Client: The target is an RNA-binding protein from Marinifilaceae: MRRSNTKKIDELIRQVLKENNLDGRLKEYELVNSWEKVIGKSVANATTEIYIRNRKLFVKVRSSVIRNELIMIREGLIRALNREAQANIIDDIVVR

The starting nanobody, numbered sequentially along its chain, is: EVQLVESGGGLVQAGGSLRLSCVASGITDDFYWMAWYRQPPGNERDWVATIVGDVASYADSVKGRFTVSRDNAKNTLYLQMNSLEPEDTATYYCWDRDYDIWGQGTLVTVSS

Structure prediction before any mutation:
């Protein structure tokens, strides 16, 4: 008797997601989309670029005051953003 | 009109504890990004702790001894200060980032 095809299909789906890096990219998308929720509307409106590269979140803001404020609380932001993504996606935030 | 009022300061012996409160009043929109600062006598104002939503951050000098928290129902920001040292003597101010407003401060004196 053959094994259940449901288990094989589930394993193949997980393999395809992993091979195409879709699971990781979905988590990165979720992290970036949580930015406004985590830091609030005011700072989100001042954010001009935000993306993930090499496990770092790159954030460009319009104001040097906001940049300095983000740097002060960077450690807490990393924890909060990874929590929103339900995965350990980033290990650093680079503010420019 | 939006106002921040700090309270809970006083004289305490080293090793003691105090809890500061900052009550926000007036037109009460979202007080999302708030912080505690302190100004020691004759010195510059120093950052102590920040809360953004429910995410707390601390200066290295107070980590493990101070806890910032918020009660949104009461529009109140708290600073629990434990294991106080004479170096913690300062006027403590709360600040709201979005309104860019400060309280008047509450004096904390820690005696040896």
């Amino acid at each position: 008797m053959r094994r259940s095809n449901t288990k094989k299909i589930d394993e193949l789906i997980r393999q395809v997601l992993k091979e195409n890096n879709l699971d990781g990219r979905l988590k990165e998308y979720e992290l970036v989309n949580s930015w406004e929720k985590v830091i609030g509307k005011s700072v989100a409106n001042a954010t001009t670029e935000i993306y993930i590269r090499n496990r770092k979140l790159f954030v460009k803001v319009r104001s040097s005051v906001i940049r300095n404020e983000l740097i002060m609380i960077r450690e807490g932001l990393i924890r909060a953003l990874n929590r929103e993504a339900q995965a350990n996606i980033i290990d650093d935030i680079v503010v420019r | 009109e939006v106002q921040l009022v700090e309270s809970g300061g006083g004289l305490v012996q080293a090793g003691g504890s105090l809890r500061l409160s900052c009550v926000a009043s007036g037109i009460t929109d979202d007080f999302y990004w708030m912080a505690w600062y302190r100004q020691p006598p004759g010195n510059e104002r120093d950052w102590v702790a920040t809360i953004v939503g429910d995410v707390a951050s601390y200066a290295d000098s107070v980590k493990g001894r101070f806890t910032v928290s918020r009660d949104n129902a009461k529009n109140t920001l708290y600073l629990q200060m434990n294991s106080l040292e004479p170096e913690d003597t300062a006027t403590y101010y709360c600040w709201d980032r979005d309104y860019d407003i400060w309280g008047q401060g509450t004096l904390v004196t820690v005696s040896s």

Consultant: Every structure and binding outcome here is a computed prediction, not a measurement.

Client: What does D98E in the binder's CDR3 do?

Consultant: Computed binding is about unchanged. D98 hydrogen-bonds to target S42, whereas the longer glutamate keeps the charge but only grazes that residue, so this bond seems to matter little. The starting design remains the template, the best design so far, on which each mutant is built.

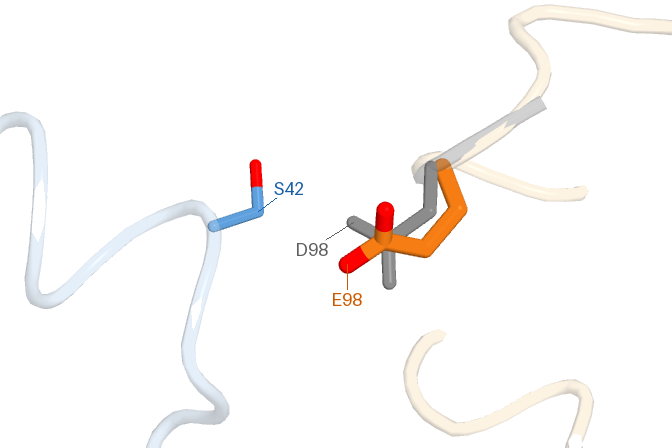
D98E beside target S42, with the old side chain gray, the new one orange and target residues blue. Here and below, any dashes link polar atoms that lie close in one sampled model; the discussion ignores those that don't recur across predictions.

Client: What about Y32F/S57D?

Consultant: This mutant ranks far worse. In the template, CDR1's Y32 hydrogen-bonds to the backbone of target K37 and V38, and CDR2's S57 rests against target I73. The substitutions remove the tyrosine hydroxyl and put a charge beside a hydrophobic residue. The mutant cannot be placed reliably, and either could be responsible.

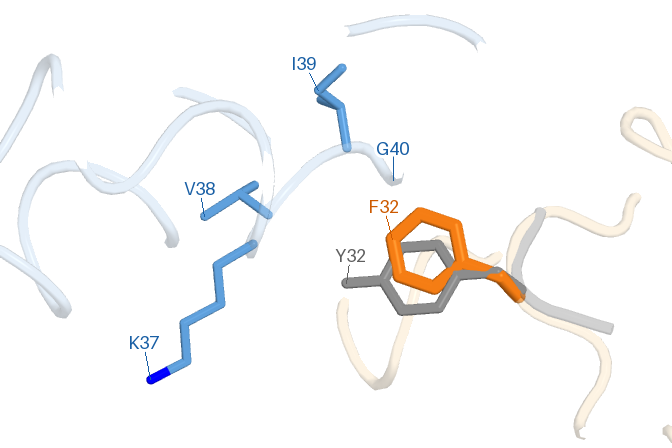
Y32F overlaid on the template's pose, near target K37 to G40.

Client: And G53D, in CDR2?

Consultant: Computed binding drops sharply. G53 has no consistent target contact, yet the mutant lacks a dependable bound arrangement. Contacts don't explain this, though the loop may need glycine's small size or backbone freedom.

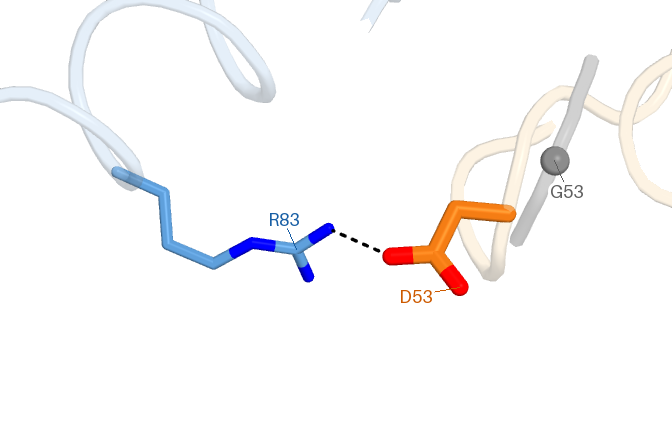
G53D with target R83.

Client: How does D54E/R97Y fare?

Consultant: It is expected to hurt badly. Binder D54 forms a salt bridge with target R83, and binder R97 another with target E69. Glutamate lengthens the first partner and tyrosine removes the second's charge, but with no trustworthy complex, neither can be singled out.

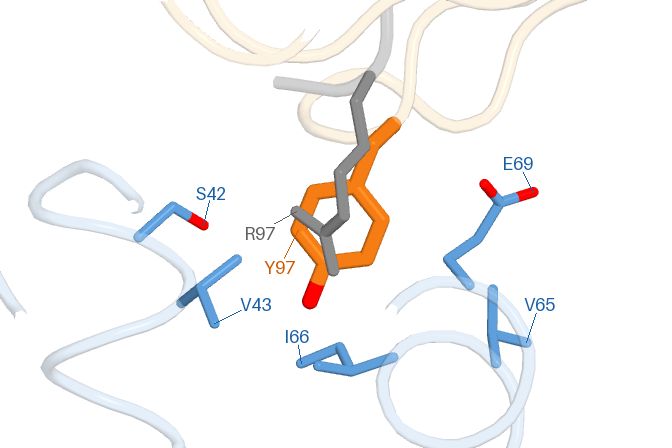
R97Y among target S42, I66 and E69.

Client: What happens with D54W/A56Q/R97K?

Consultant: It ranks far below the template, and its binding mode is unresolved. Tryptophan removes the charge facing target R83, glutamine enlarges a residue that just brushes target R79, and lysine offers target E69 a shorter reach. Their separate effects are unknown.

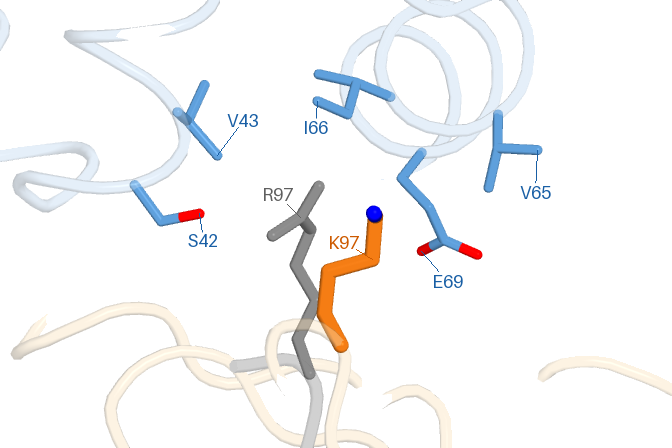
R97K near target S42, V43 and E69.

Client: And D54Y/S57D?

Consultant: Computed binding falls steeply, with no reliable placement. CDR2 loses the acid paired with target R83 and gains one beside target I73. Both are plausible costs, since a carboxylate suits an arginine much better than a hydrophobic surface.

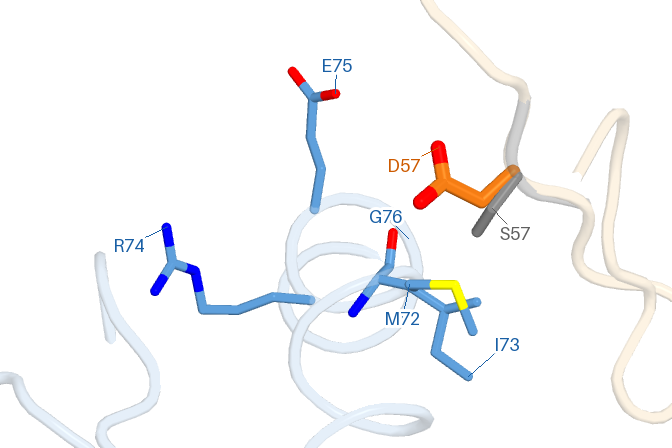
S57D overlaid on the template's pose, beside target M72 to G76.

Client: What does V52A/D54A/V55K do?

Consultant: It also ranks far worse. In the template, V52 touches target I39, and V55 lies against the target helix at G76 and A80. The alanines trim a hydrophobic side chain and remove the partner of target R83, while lysine may crowd the helix. No convincing complex emerges to distinguish these possibilities.

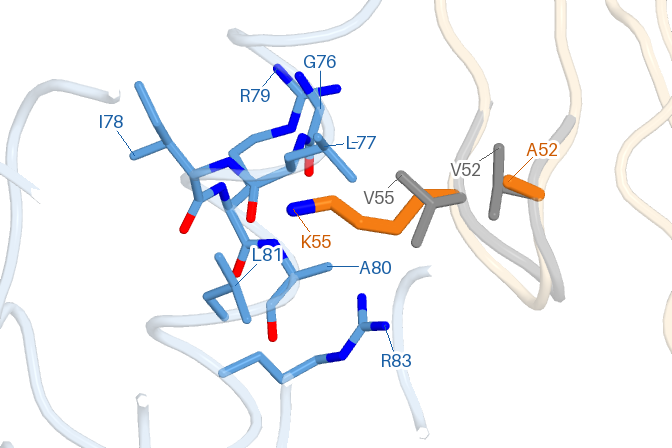
V55K and V52A overlaid on the template's pose, with target G76, A80 and R83.

Client: How about Y32F/T50I?

Consultant: A large loss of computed binding follows, and the docking is uncertain. Binder T50 sits against target I73, where the bulkier isoleucine may not fit, and F32 cannot hydrogen-bond to the target backbone through its ring. Both Y32F mutants carry a second substitution, so the hydroxyl's role is unproven.

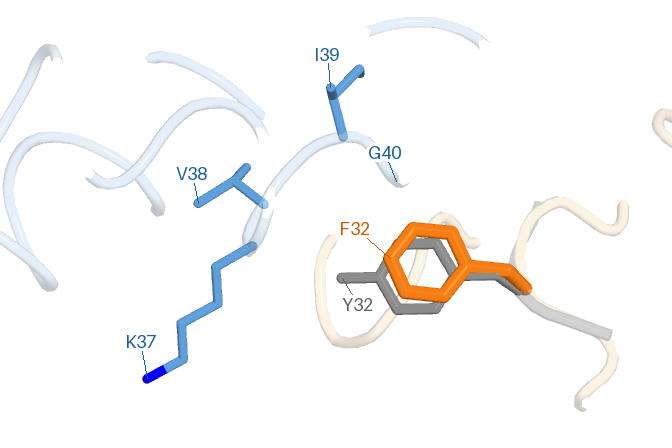
Y32F beside target K37, V38, I39 and G40.

Client: What about D30Y/V55G?

Consultant: Computed binding goes up, and this becomes the template. Binder position 30 has no steady contact either way, and G55 only skims target G76 and A80. Elsewhere, binder S57 gains a hydrogen bond to the target's I73 backbone, and binder V52 and D54 gain packing against target V38 and R83, respectively. Binder Y32 loses its backbone bonds, and R97 its packing against target E69. Removing the valine may let CDR2 settle closer, though neither substitution is tested alone.

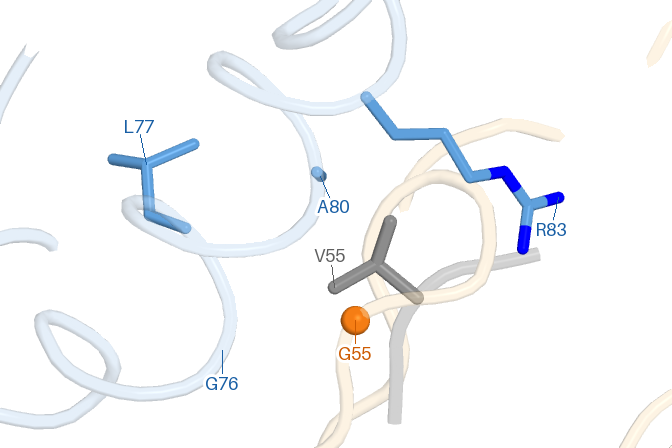
V55G facing target G76 and A80.

Client: And D54W by itself?

Consultant: It ranks far worse than the new template. Tryptophan still lies against target R83 and adds a hydrogen bond to target E84, but the salt bridge is gone. That suggests the charge pairing is worth more than these contacts.

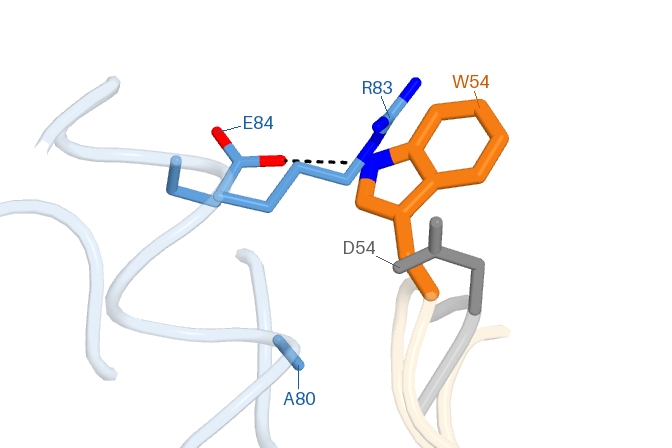
D54W with target A80, R83 and E84.

Client: What does S57Y/D98G do?

Consultant: The pair is expected to hurt greatly. In this template, S57 hydrogen-bonds to the backbone of target I73 and G76, and D98 to that of target K41 and S42. The mutant has no credible placement, perhaps because tyrosine overfills one site while glycine leaves the other without a side chain.

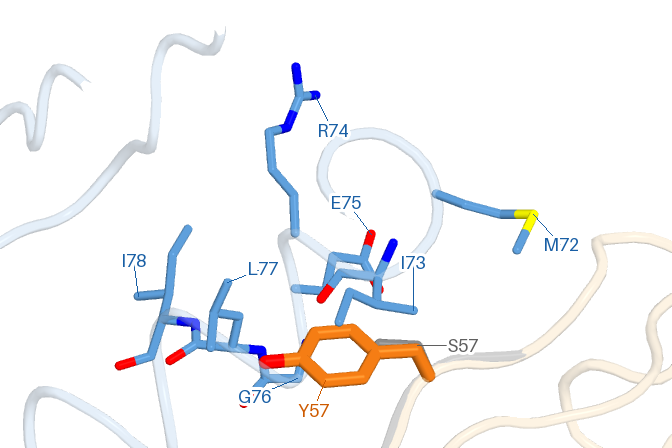
S57Y overlaid on the template's pose, near target I73 and G76.

Client: How does R97K do alone?

Consultant: Computed binding goes down. Lysine keeps both the salt bridge to target E69 and the contact with target V43, but neighboring binder D98 loses its hold on target G40, K41 and S42. Arginine may therefore help position CDR3 as well as supply charge.

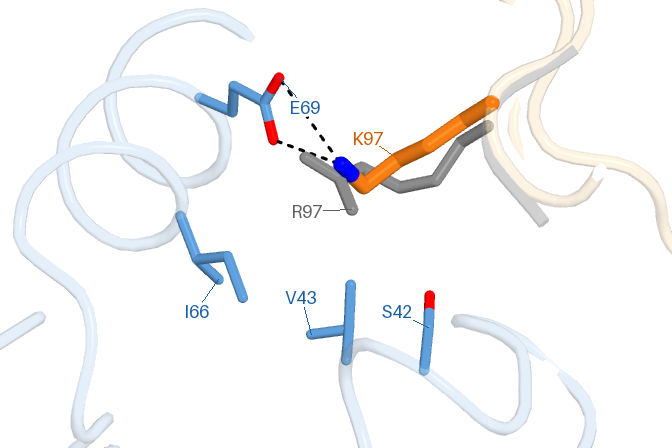
R97K with target V43, I66 and E69.

Client: And Y32E/D54Q?

Consultant: This one ranks worse. Binder E32, like the tyrosine, only brushes target K37 and V38. Binder Q54 stays against target R83 but cannot form the salt bridge, a likely cost. Binder D98 also loses its bond to the target's K41 backbone, although R97 regains packing against target E69.

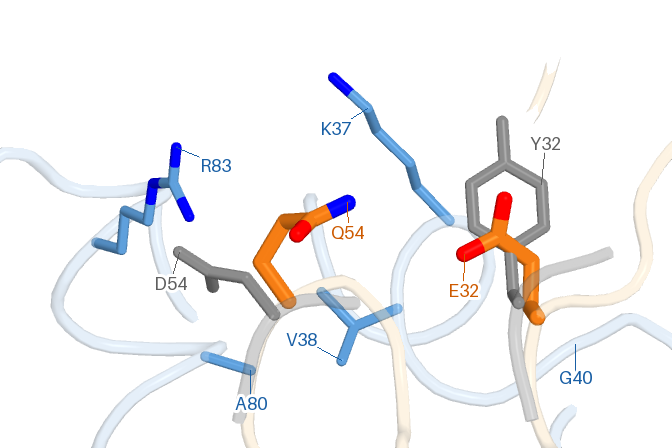
Y32E and D54Q with target K37, V38 and R83.

Client: What about S57L?

Consultant: Computed binding plunges, and no dependable complex is predicted. Leucine lacks the hydroxyl that can bond to the backbone of target I73 and G76, and it needs more room. Despite the nearby isoleucine, this spot appears to favor a small polar residue.

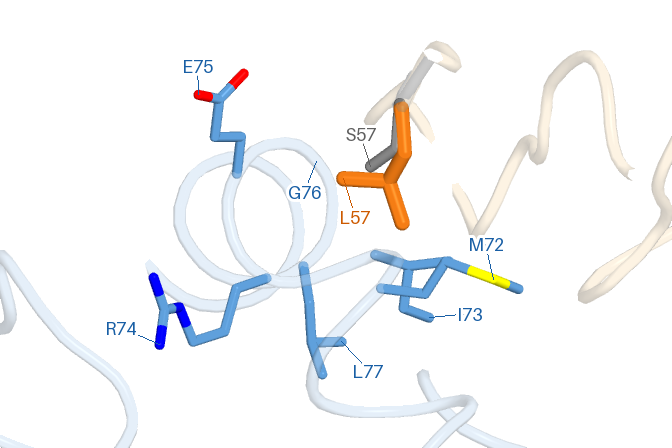
S57L overlaid on the template's pose, beside target I73 and G76.

Client: How does V52A/S57W/D98Y fare?

Consultant: It is expected to hurt, and the binder shifts position. Its A52 loses target V38, W57 bonds to the target backbone at M72 instead of I73 and G76, and Y98 moves to target K37 through G40. Binder F31 gains hydrophobic contacts, but T50 leaves target I73 and D54 leaves target R83. The new contacts apparently don't repay the losses.

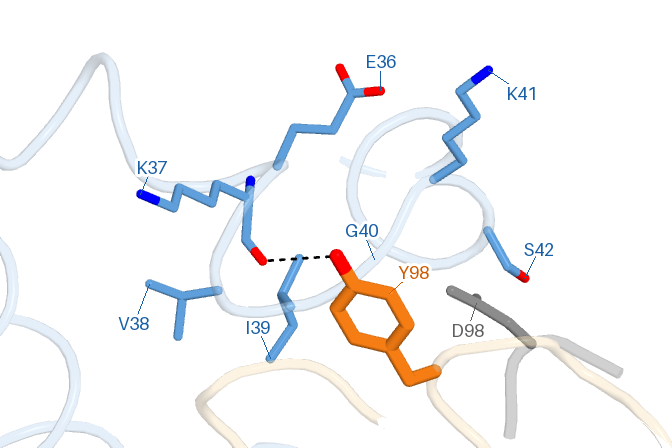
D98Y along target E36 to S42.

Client: What happens with F31L/Y32K/D98E?

Consultant: The mutant ranks better and takes over as the template. Binder position 31 has no steady contact before or after, while K32 now rests against target K37. E98 keeps the bonds to the target's K41 and S42 backbone, adding packing against K41 and a further bond to S42. Its longer reach may help, but D98E was neutral in the starting design, so the credit is unclear.

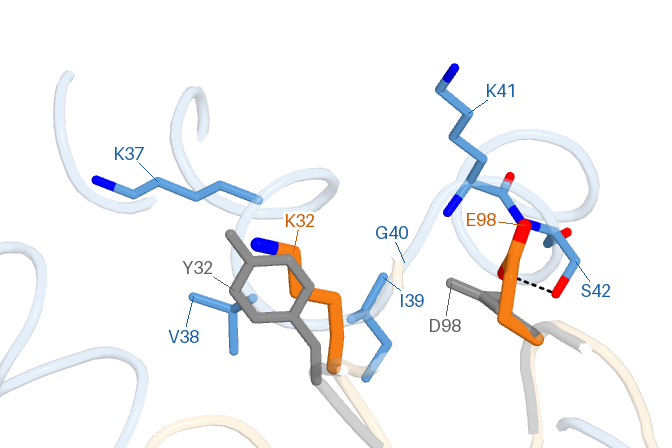
D98E and Y32K with target K37, K41 and S42.

Client: And W95F, in CDR3?

Consultant: Computed binding rises, so F95 joins the template. Either ring makes only glancing contact with target E69, and binder E98 loses its extra bond to target S42. The contacts don't account for the gain.

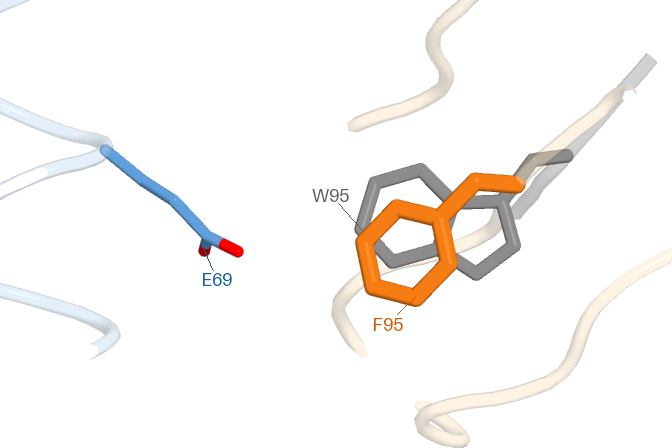
W95F near target E69.

Client: What does K32H do?

Consultant: The ranking is about level, so the template keeps K32. Both residues hydrogen-bond to the target's K37 backbone and touch target I39, and histidine also reaches target G40. Either donor seems adequate here.

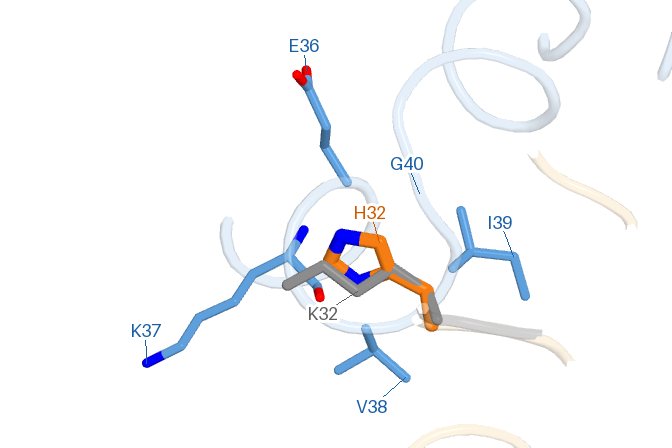
K32H beside target K37, I39 and G40.

Client: Which design is best overall?

Consultant: It carries D30Y/F31L/Y32K/V55G/W95F/D98E, ranks far better than the start and has a confidently predicted interface: EVQLVESGGGLVQAGGSLRLSCVASGITDYLKWMAWYRQPPGNERDWVATIVGDGASYADSVKGRFTVSRDNAKNTLYLQMNSLEPEDTATYYCFDREYDIWGQGTLVTVSS

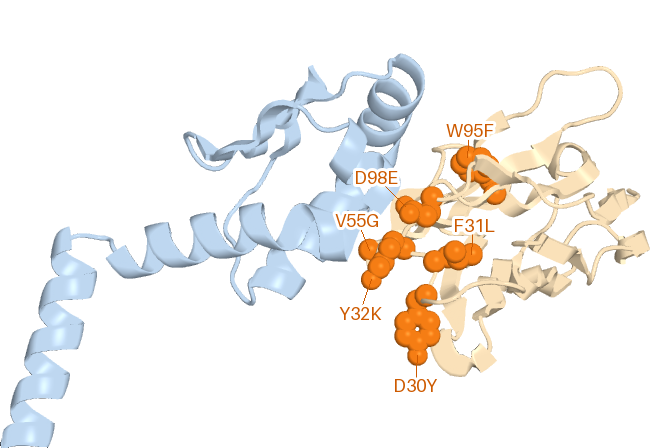
The final complex, with the target pale blue, the binder pale orange and side chains that differ from the start as orange spheres.

Client: What does this target want from a binder?

Consultant: The predictions favor a hydrophobic center bordered by well-placed polar groups. Binder W33 covers target I39, V43, L70 and I73, supported by W47 on target M72, T50 on I73 and V52 on V38 and I39. Around these, binder D54, R97 and K63 pair with target R83, E69 and E75, respectively. W33, W47 and K63 are never varied, so their importance is inferred from contacts alone.

The target's exposed backbone is best met by a small serine at binder position 57, an acid at 98 and a donor such as lysine or histidine at 32. The predictions also favor G53, F95 and, together with Y30, G55. They argue against removing the charge at 54, swapping R97 even for lysine, or putting bulky or acidic side chains at 57.